Fitting a nanobody to a helical patch of S-adenosylmethionine decarboxylase

A surface that mixes greasy side chains with charged ones poses a chemical problem: a binder has to cover the nonpolar part while compensating any polar groups it takes out of water. This site on S-adenosylmethionine decarboxylase from Bacteroidota is such a surface, with helices that set phenylalanine, methionine and tyrosine beside amides, acids and bases.

Target sequence: MVANLAVTDLSKLTGFESFKNFIDMLVDQHNLCKVGEVYHDFQNGGYTGVVCLTESHLSIHTWPENQYLTFDVFLSNHLKDNRPVTRLLYQRVKEYFKATVLFEQIIDR

Starting nanobody: EVQLVESGGGLVQAGGSLRLSCVASGITVEESYMAWYRQPPGNERDWVATIFKEDLSYADSVKGRFTVSRDNAKNTLYLQMNSLEPEDTATYYCWDVFDNIWGQGTLVTVSS

Structure prediction before any mutation:
């Protein structure tokens, strides 16, 4: 899943900690296993993040000045079909940001 | 301003039951992504349960023993804890996930 999202409430586009805590809960809820992560706050207020999981990864980048973010999530389907969990994670992220979809694409690989 | 206040903790013997409450203000619990966490003494916070709309989820360690619910008229989140064990001893917190607001916590001590 790759997506470009527009946001009217900018409060969640600045400071990565709230998003990190939200993602950590989703990881626990869906019995995923985090093996590493990097988050970084920029001086302009936006942030970037990558979360590495045992079977996949997710990434985010925010631009508060443009009321906009990019979000990507990939879960491997080698051992089981993770498409329902991938779609649910993405739906929860859209709800977290109260986002409008500018672009989204499901890539089956 | 969002505020969450937990109550209902206390000392209980193993095998007993306890119901925790989390009274919310500044949000509507019915429309919020709400969670229970617990922090055992000297340990990190662990996820316990989540409720969002009609979706309920529980940590494996509490499935079948704990039930999350809400009373929308009282704007209150509940955690019903049954068949309590000493390892359930912890400070229990409610969390407004989307606003990243935590309550102050309520201590549950389960004695053998």
């Amino acid at each position: 899943m790759v997506a470009n999202l527009a946001v009217t409430d900018l409060s969640k586009l600045t400071g990565f900690e709230s998003f990190k805590n939200f993602i950590d809960m989703l990881v626990d809820q869906h019995n995923l296993c985090k093996v590493g992560e990097v988050y970084h706050d920029f001086q302009n207020g936006g942030y970037t993040g990558v979360v590495c999981l045992t079977e996949s990864h997710l990434s985010i980048h925010t631009w508060p000045e443009n009321q906009y973010l990019t979000f990507d999530v990939f879960l491997s389907n080698h051992l089981k079909d993770n498409r329902p969990v991938t779609r649910l994670l993405y739906q929860r992220v859209k709800e977290y940001f109260k986002a409008t979809v500018l672009f989204e694409q499901i890539i089956d690989r | 301003e969002v505020q969450l206040v937990e109550s209902g903790g206390g000392l209980v013997q193993a095998g007993g039951s306890l119901r925790l409450s989390c009274v919310a203000s500044g949000i509507t619990v019915e429309e919020s992504y709400m969670a229970w966490y617990r922090q055992p003494p000297g340990n990190e916070r662990d996820w316990v349960a989540t409720i969002f709309k009609e979706d309920l989820s529980y940590a494996d360690s509490v499935k079948g023993r704990f039930t999350v619910s809400r009373d929308n008229a009282k704007n209150t989140l509940y955690l019903q804890m049954n068949s309590l064990e000493p390892e359930d001893t912890a400070t229990y917190y409610c969390w407004d996930v989307f606003d990243n607001i935590w309550g102050q916590g309520t201590l549950v001590t389960v004695s053998s």

Residues are numbered sequentially along each chain, not by an antibody convention. Structures and binding changes alike come from a computer model's assessment of each variant's interface, not from measurement.

The starting nanobody meets the target through its three binding loops, CDR1 to CDR3, and part of its framework. Each variant is made from the current lead, initially this starting design.

What happens when binder Asp99 in CDR3 changes to Ala? Predicted affinity decreases sharply. The aspartate only grazes target Lys12, yet the alanine variant cannot be placed reliably on the target. So faint a contact does not explain the loss.

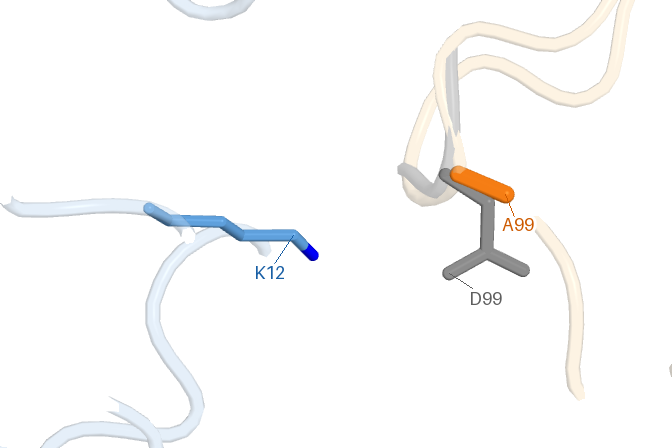
Binder Asp99 to Ala near target Lys12, with the old side chain in gray, the new one in orange and the target in blue. These views use one predicted model apiece and draw its polar contacts as dashes; only those that persist from model to model count as bonds in the text.

How does Phe98 to Gln, also in CDR3, fare? It is predicted to impair binding severely. The binder's phenylalanine rests against target Phe22, Glu95 and Tyr96, and its backbone hydrogen bonds to target Lys12. With glutamine, no dependable complex emerges. A flexible amide is probably a poor substitute for a ring among aromatic neighbours.

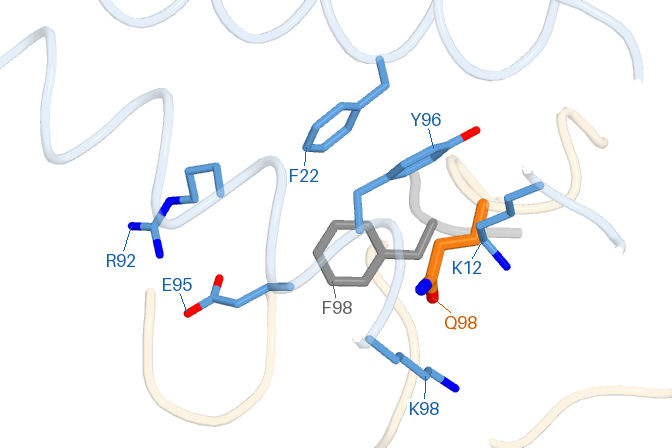
Binder Phe98 to Gln, with target residues including Lys12, Phe22, Glu95 and Tyr96.

What does Ser57 to Met in CDR2 do? Predicted affinity increases, and this variant becomes the current lead. Serine touches and hydrogen bonds to target Gln29, whereas methionine gives up that bond and lies against both Gln29 and His30. Binder Thr50 now bonds to Gln29 and touches target Met25, so the gain may come from broader packing with the glutamine still satisfied.

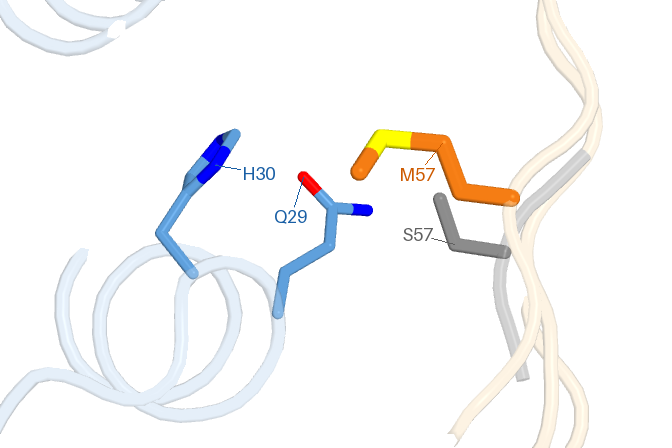
Binder Ser57 to Met beside target Gln29 and His30.

What if Phe52 to Leu and Lys53 to Asp in CDR2 accompany Phe98 to Leu? Predicted affinity is about the same, so the lead stays. The nanobody shifts on the target. Its residue 52 moves from target Glu95 to Met25, and its residue 53 loses a glancing contact with Glu95. Binder Leu98 keeps target Tyr96 but trades Phe22 and Glu95 for packing and a backbone hydrogen bond at Ser18.

Elsewhere, binder Tyr37 leaves target Met25 and bonds to Asp28, binder Tyr33 loses target Gln29 and Arg92, and binder Asp55 nears the like charge of target Glu95. Gains and losses appear to cancel.

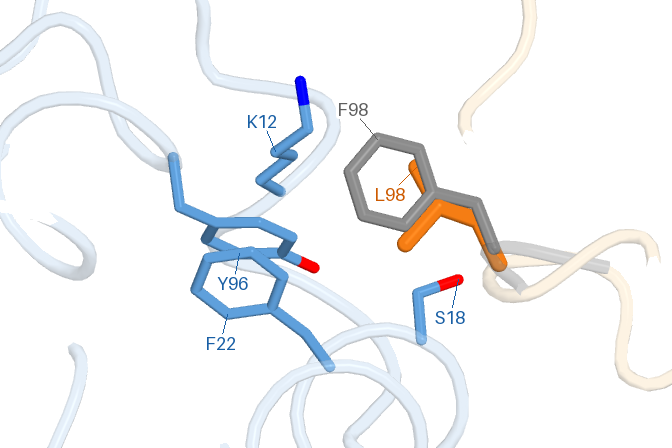
Binder Phe98 to Leu, with the old binder laid onto the new pose, near target Lys12, Ser18, Phe22 and Tyr96.

How does the lead respond to Phe98 to Tyr? Predicted affinity is far lower. The ring's packing against target Phe22, Glu95 and Tyr96 gives way to an uncertain placement of the whole nanobody. Only a hydroxyl is added, which suggests that extra length or polarity is hard to accommodate here.

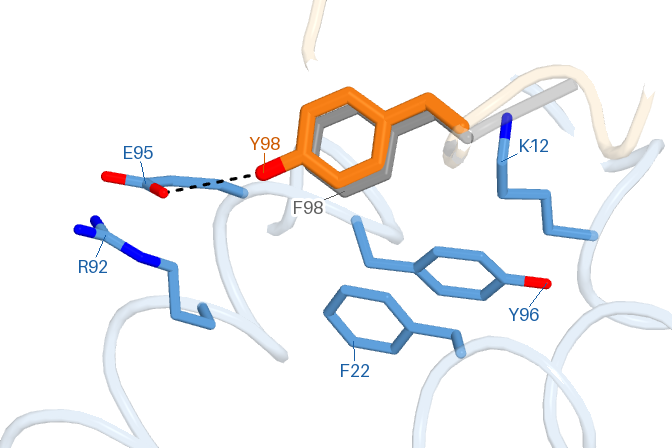
Binder Phe98 to Tyr among target Lys12, Phe22, Arg92, Glu95 and Tyr96.

What follows from Tyr33 to Phe in CDR1, together with Lys53 to Arg and Phe98 to Ile? The set is predicted to impair binding greatly, and no clear binding mode remains. Binder Tyr33 lies against target Phe22, Met25 and Arg92 and bonds to Gln29, but phenylalanine lacks its hydroxyl. Isoleucine removes the ring beside target Tyr96, while arginine keeps the charge of a lysine that just brushes target Glu95. No single change can be blamed.

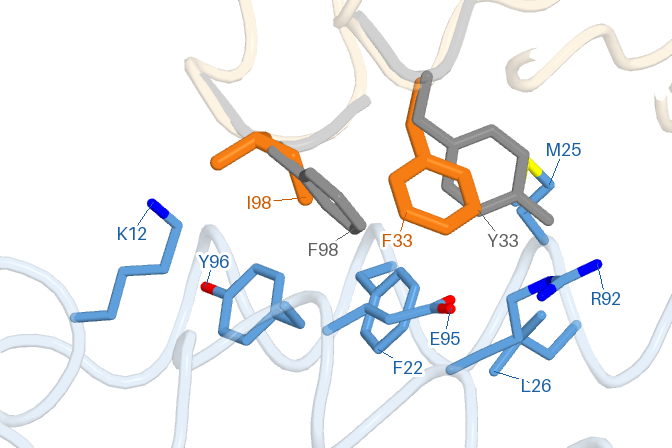
Binder Phe98 to Ile and Tyr33 to Phe, laid onto the earlier pose, with target residues including Phe22, Met25, Arg92 and Tyr96.

What is the effect of Asp55 to Thr in CDR2? Predicted affinity decreases steeply. The binder's aspartate forms a salt bridge with target Arg92, which neutral threonine cannot reproduce, and the variant finds no convincing position. The charge pair probably helps anchor the loop.

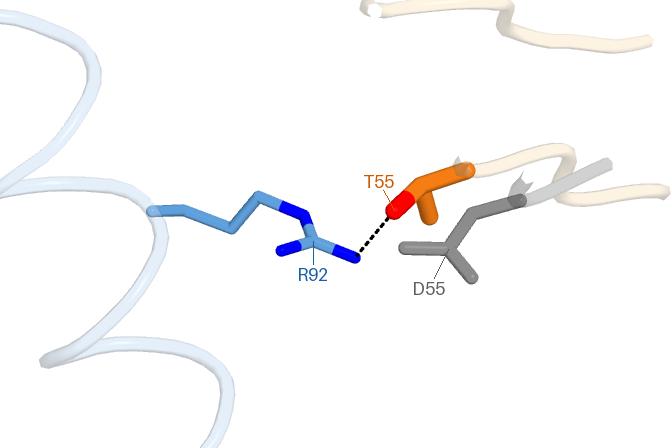
Binder Asp55 to Thr beside target Arg92.

Where does Phe52 to Tyr leave the design? It is predicted to improve binding, and Tyr52 joins Met57 in the current lead. Just before the change the ring contacts only target Glu95, and as tyrosine it lies against Arg92 too. A ring with a polar tip plausibly suits these side chains, which have nonpolar stems and charged ends. The gain comes even though binder Asn100 loses its hydrogen bond to target Asn21.

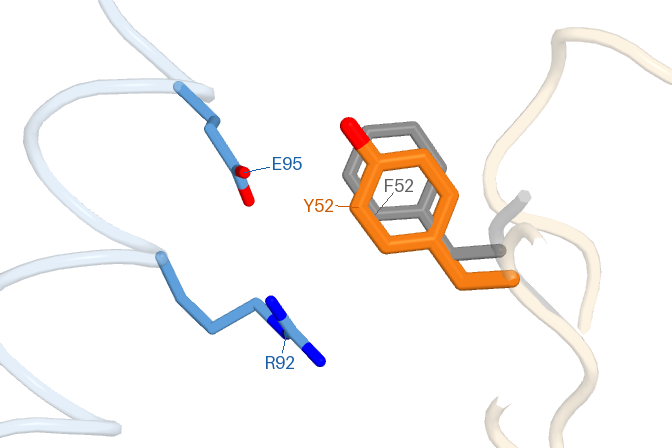
Binder Phe52 to Tyr beside target Arg92 and Glu95.

What about Tyr52 to Thr? Predicted affinity is much lower, and the modelled complex becomes unreliable. Threonine also has a hydroxyl, but it is probably too short to cover target Arg92 and Glu95 as the ring does.

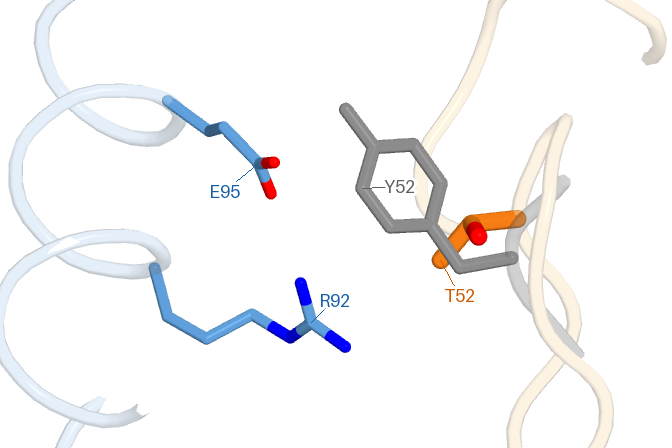
Binder Tyr52 to Thr beside target Arg92 and Glu95.

How do Glu31 to Asp in CDR1, Tyr52 to Phe and Phe98 to Tyr fare together? They are predicted to impair binding heavily, leaving no trustworthy placement. Binder Glu31 has no lasting target contact. The other changes undo the favorable tyrosine against target Arg92 and Glu95 and repeat an unfavorable one beside target Phe22, making them the likelier causes.

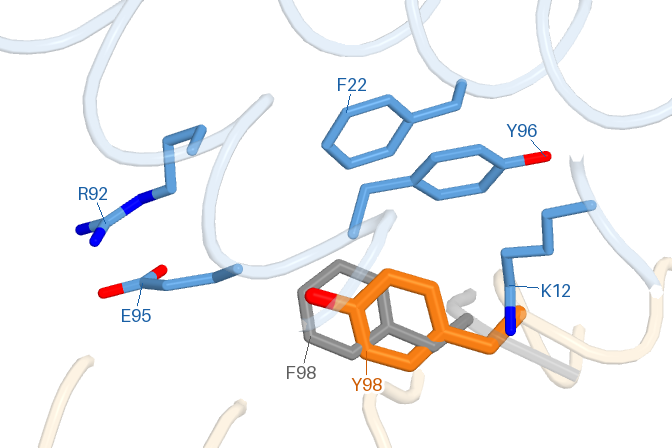
Binder Phe98 to Tyr with target Lys12, Phe22, Arg92, Glu95 and Tyr96.

What happens with Asp55 to Gln plus two CDR3 changes, Trp95 to Ser and Val97 to Tyr? Predicted affinity decreases greatly, and the nanobody's position is unresolved. Glutamine removes the charge paired with target Arg92, serine removes a large ring from target Asn21 and Met25, and tyrosine adds bulk where valine meets target Phe22 and Met25. Any of these could contribute.

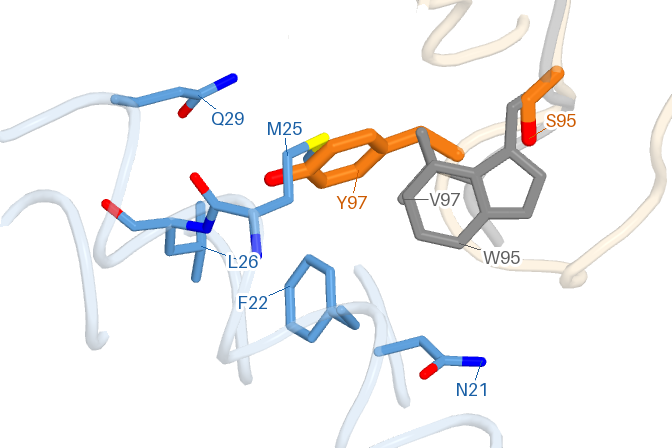
Binder Val97 to Tyr and Trp95 to Ser, laid onto the earlier pose, near target Asn21, Phe22, Met25, Leu26 and Gln29.

What does Tyr33 to Leu do on its own? Predicted affinity is far lower, with no settled complex. In the current lead, this tyrosine contacts target Met25 and Arg92 and hydrogen bonds to Gln29. Leucine offers neither a flat ring nor a hydroxyl, so nonpolar character alone seems insufficient.

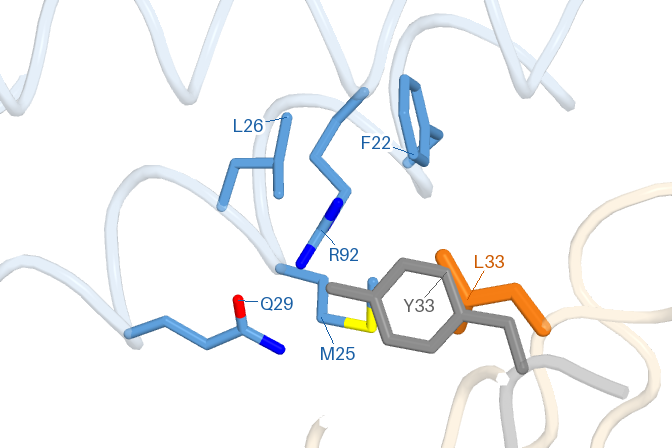
Binder Tyr33 to Leu among target Phe22, Met25, Leu26, Gln29 and Arg92.

What comes of Val29 to Ile, Ser32 to Asp and Tyr33 to Met, all in CDR1? Predicted affinity decreases. Binder positions 29 and 32 make no steady contact before or after. Methionine retains target Met25 but loses Arg92 and the bond to Gln29, which may account for the decline. Binder Trp47 also replaces Thr50 against target Met25, and binder Phe98 loses target Phe22.

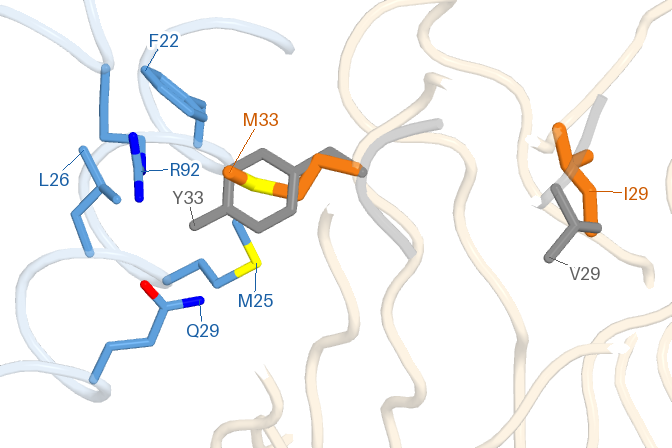
Binder Tyr33 to Met and Val29 to Ile, with target Phe22, Met25, Leu26, Gln29 and Arg92.

How does the lead take Tyr52 to Asn, Met57 to Phe and, in CDR3, Asn100 to His? The combination is predicted to impair binding severely. The original residues touch target Arg92 and Glu95, Gln29, and Ser18, respectively, while the variant has no reliable fit. Losing the ring at binder position 52 echoes the threonine result, though the two new rings may also matter.

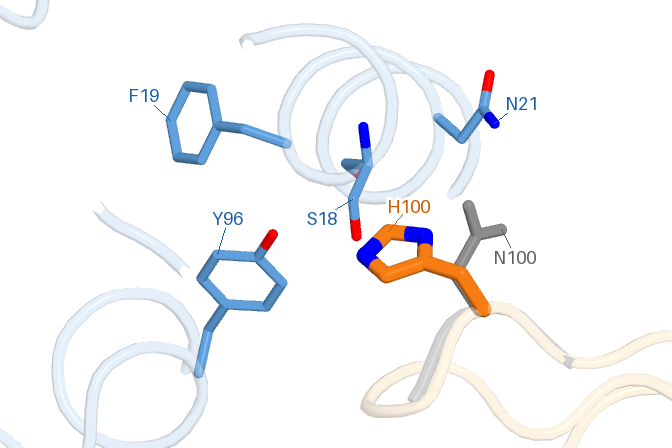
Binder Asn100 to His, laid onto the earlier pose, near target Ser18, Phe19, Asn21 and Tyr96.

What does Phe98 to Tyr do with binder Tyr52 in place? Predicted affinity is lower, although this time the complex stays defined. The new tyrosine keeps the contacts with target Lys12, Phe22, Glu95 and Tyr96 and adds a hydrogen bond to Glu95. However, that glutamate loses its packing with binder Tyr52 and a salt bridge with binder Lys53, and binder Tyr33 leaves target Arg92. The new bond seems to cost more in neighbouring contacts than it earns.

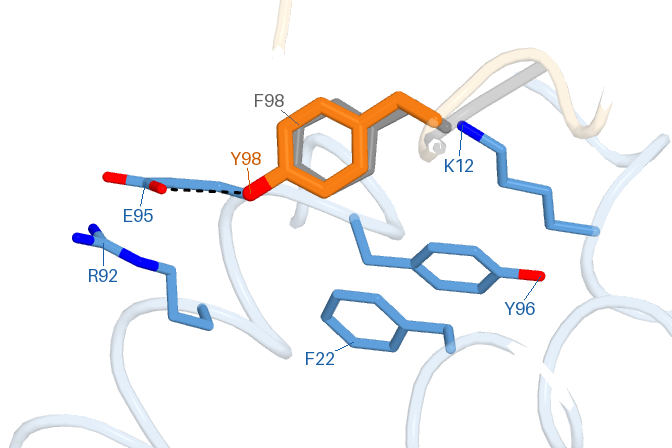
Binder Phe98 to Tyr near target Lys12, Phe22, Arg92, Glu95 and Tyr96.

What results from Tyr33 to His, Tyr52 to Lys and Phe98 to Leu? Predicted affinity decreases sharply, and no credible arrangement is found. The variant replaces rings that together cover target Phe22, Met25, Arg92, Glu95 and Tyr96. The lysine might also repel Arg92, but the effects cannot be separated.

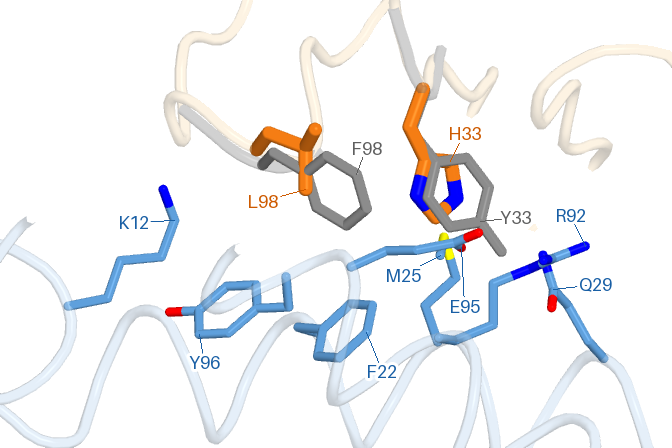
Binder Phe98 to Leu and Tyr33 to His, laid onto the earlier pose, with target residues including Phe22, Met25, Gln29 and Tyr96.

How do Met57 to Ser, Val97 to Ser and Asn100 to Asp work out together? Predicted affinity is higher, and the variant becomes the current lead. Binder Asp100 keeps asparagine's contact with target Ser18 and adds hydrogen bonds to Ser18 and Asn21. Binder Ser97 touches target Phe22 and Met25 as valine does. Binder Ser57 regains its bond to target Gln29, while binder Thr50 now simply rests against that glutamine and leaves target Met25. A carboxylate accepting hydrogen bonds is a plausible source of the gain, but no variant isolates it.

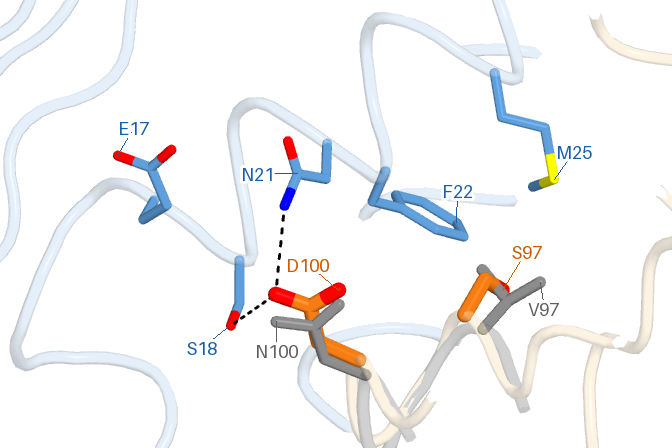
Binder Val97 to Ser and Asn100 to Asp, with target Glu17, Ser18, Asn21, Phe22 and Met25.

This lead is the best design overall, with predicted affinity far higher than at the start and a modelled interface of moderate confidence. It carries Phe52 to Tyr, Val97 to Ser and Asn100 to Asp, with position 57 back at serine.

Final nanobody: EVQLVESGGGLVQAGGSLRLSCVASGITVEESYMAWYRQPPGNERDWVATIYKEDLSYADSVKGRFTVSRDNAKNTLYLQMNSLEPEDTATYYCWDSFDDIWGQGTLVTVSS

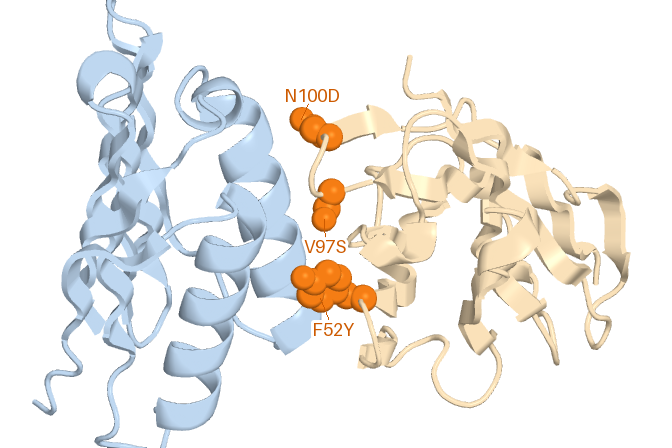
The whole final complex, with the target in pale blue, the binder in pale orange and side chains that differ from the start as orange spheres.

Against this target, the predictions favor aromatic packing bordered by matched polar partners. Binder Phe98 suits target Phe22 and Tyr96, binder Tyr33 covers target Met25 while bonding to Gln29, and binder Tyr52 spans target Arg92 and Glu95. Binder Trp95 also covers target Met25, though it is never changed alone. Around these rings, the favored design pairs binder Asp55 with target Arg92, binder Lys53 with target Glu95, and binder Asp100 with target Ser18 and Asn21. Binder position 57 accepts serine or methionine, position 97 accepts a small side chain, and Asp99 is worth keeping for reasons its contacts do not reveal.

The predictions disfavor removing the charge at binder position 55, replacing the ring at 33 with an aliphatic chain, shrinking 52 to a small polar residue, or adding polarity at 98, even when that offers a new hydrogen bond.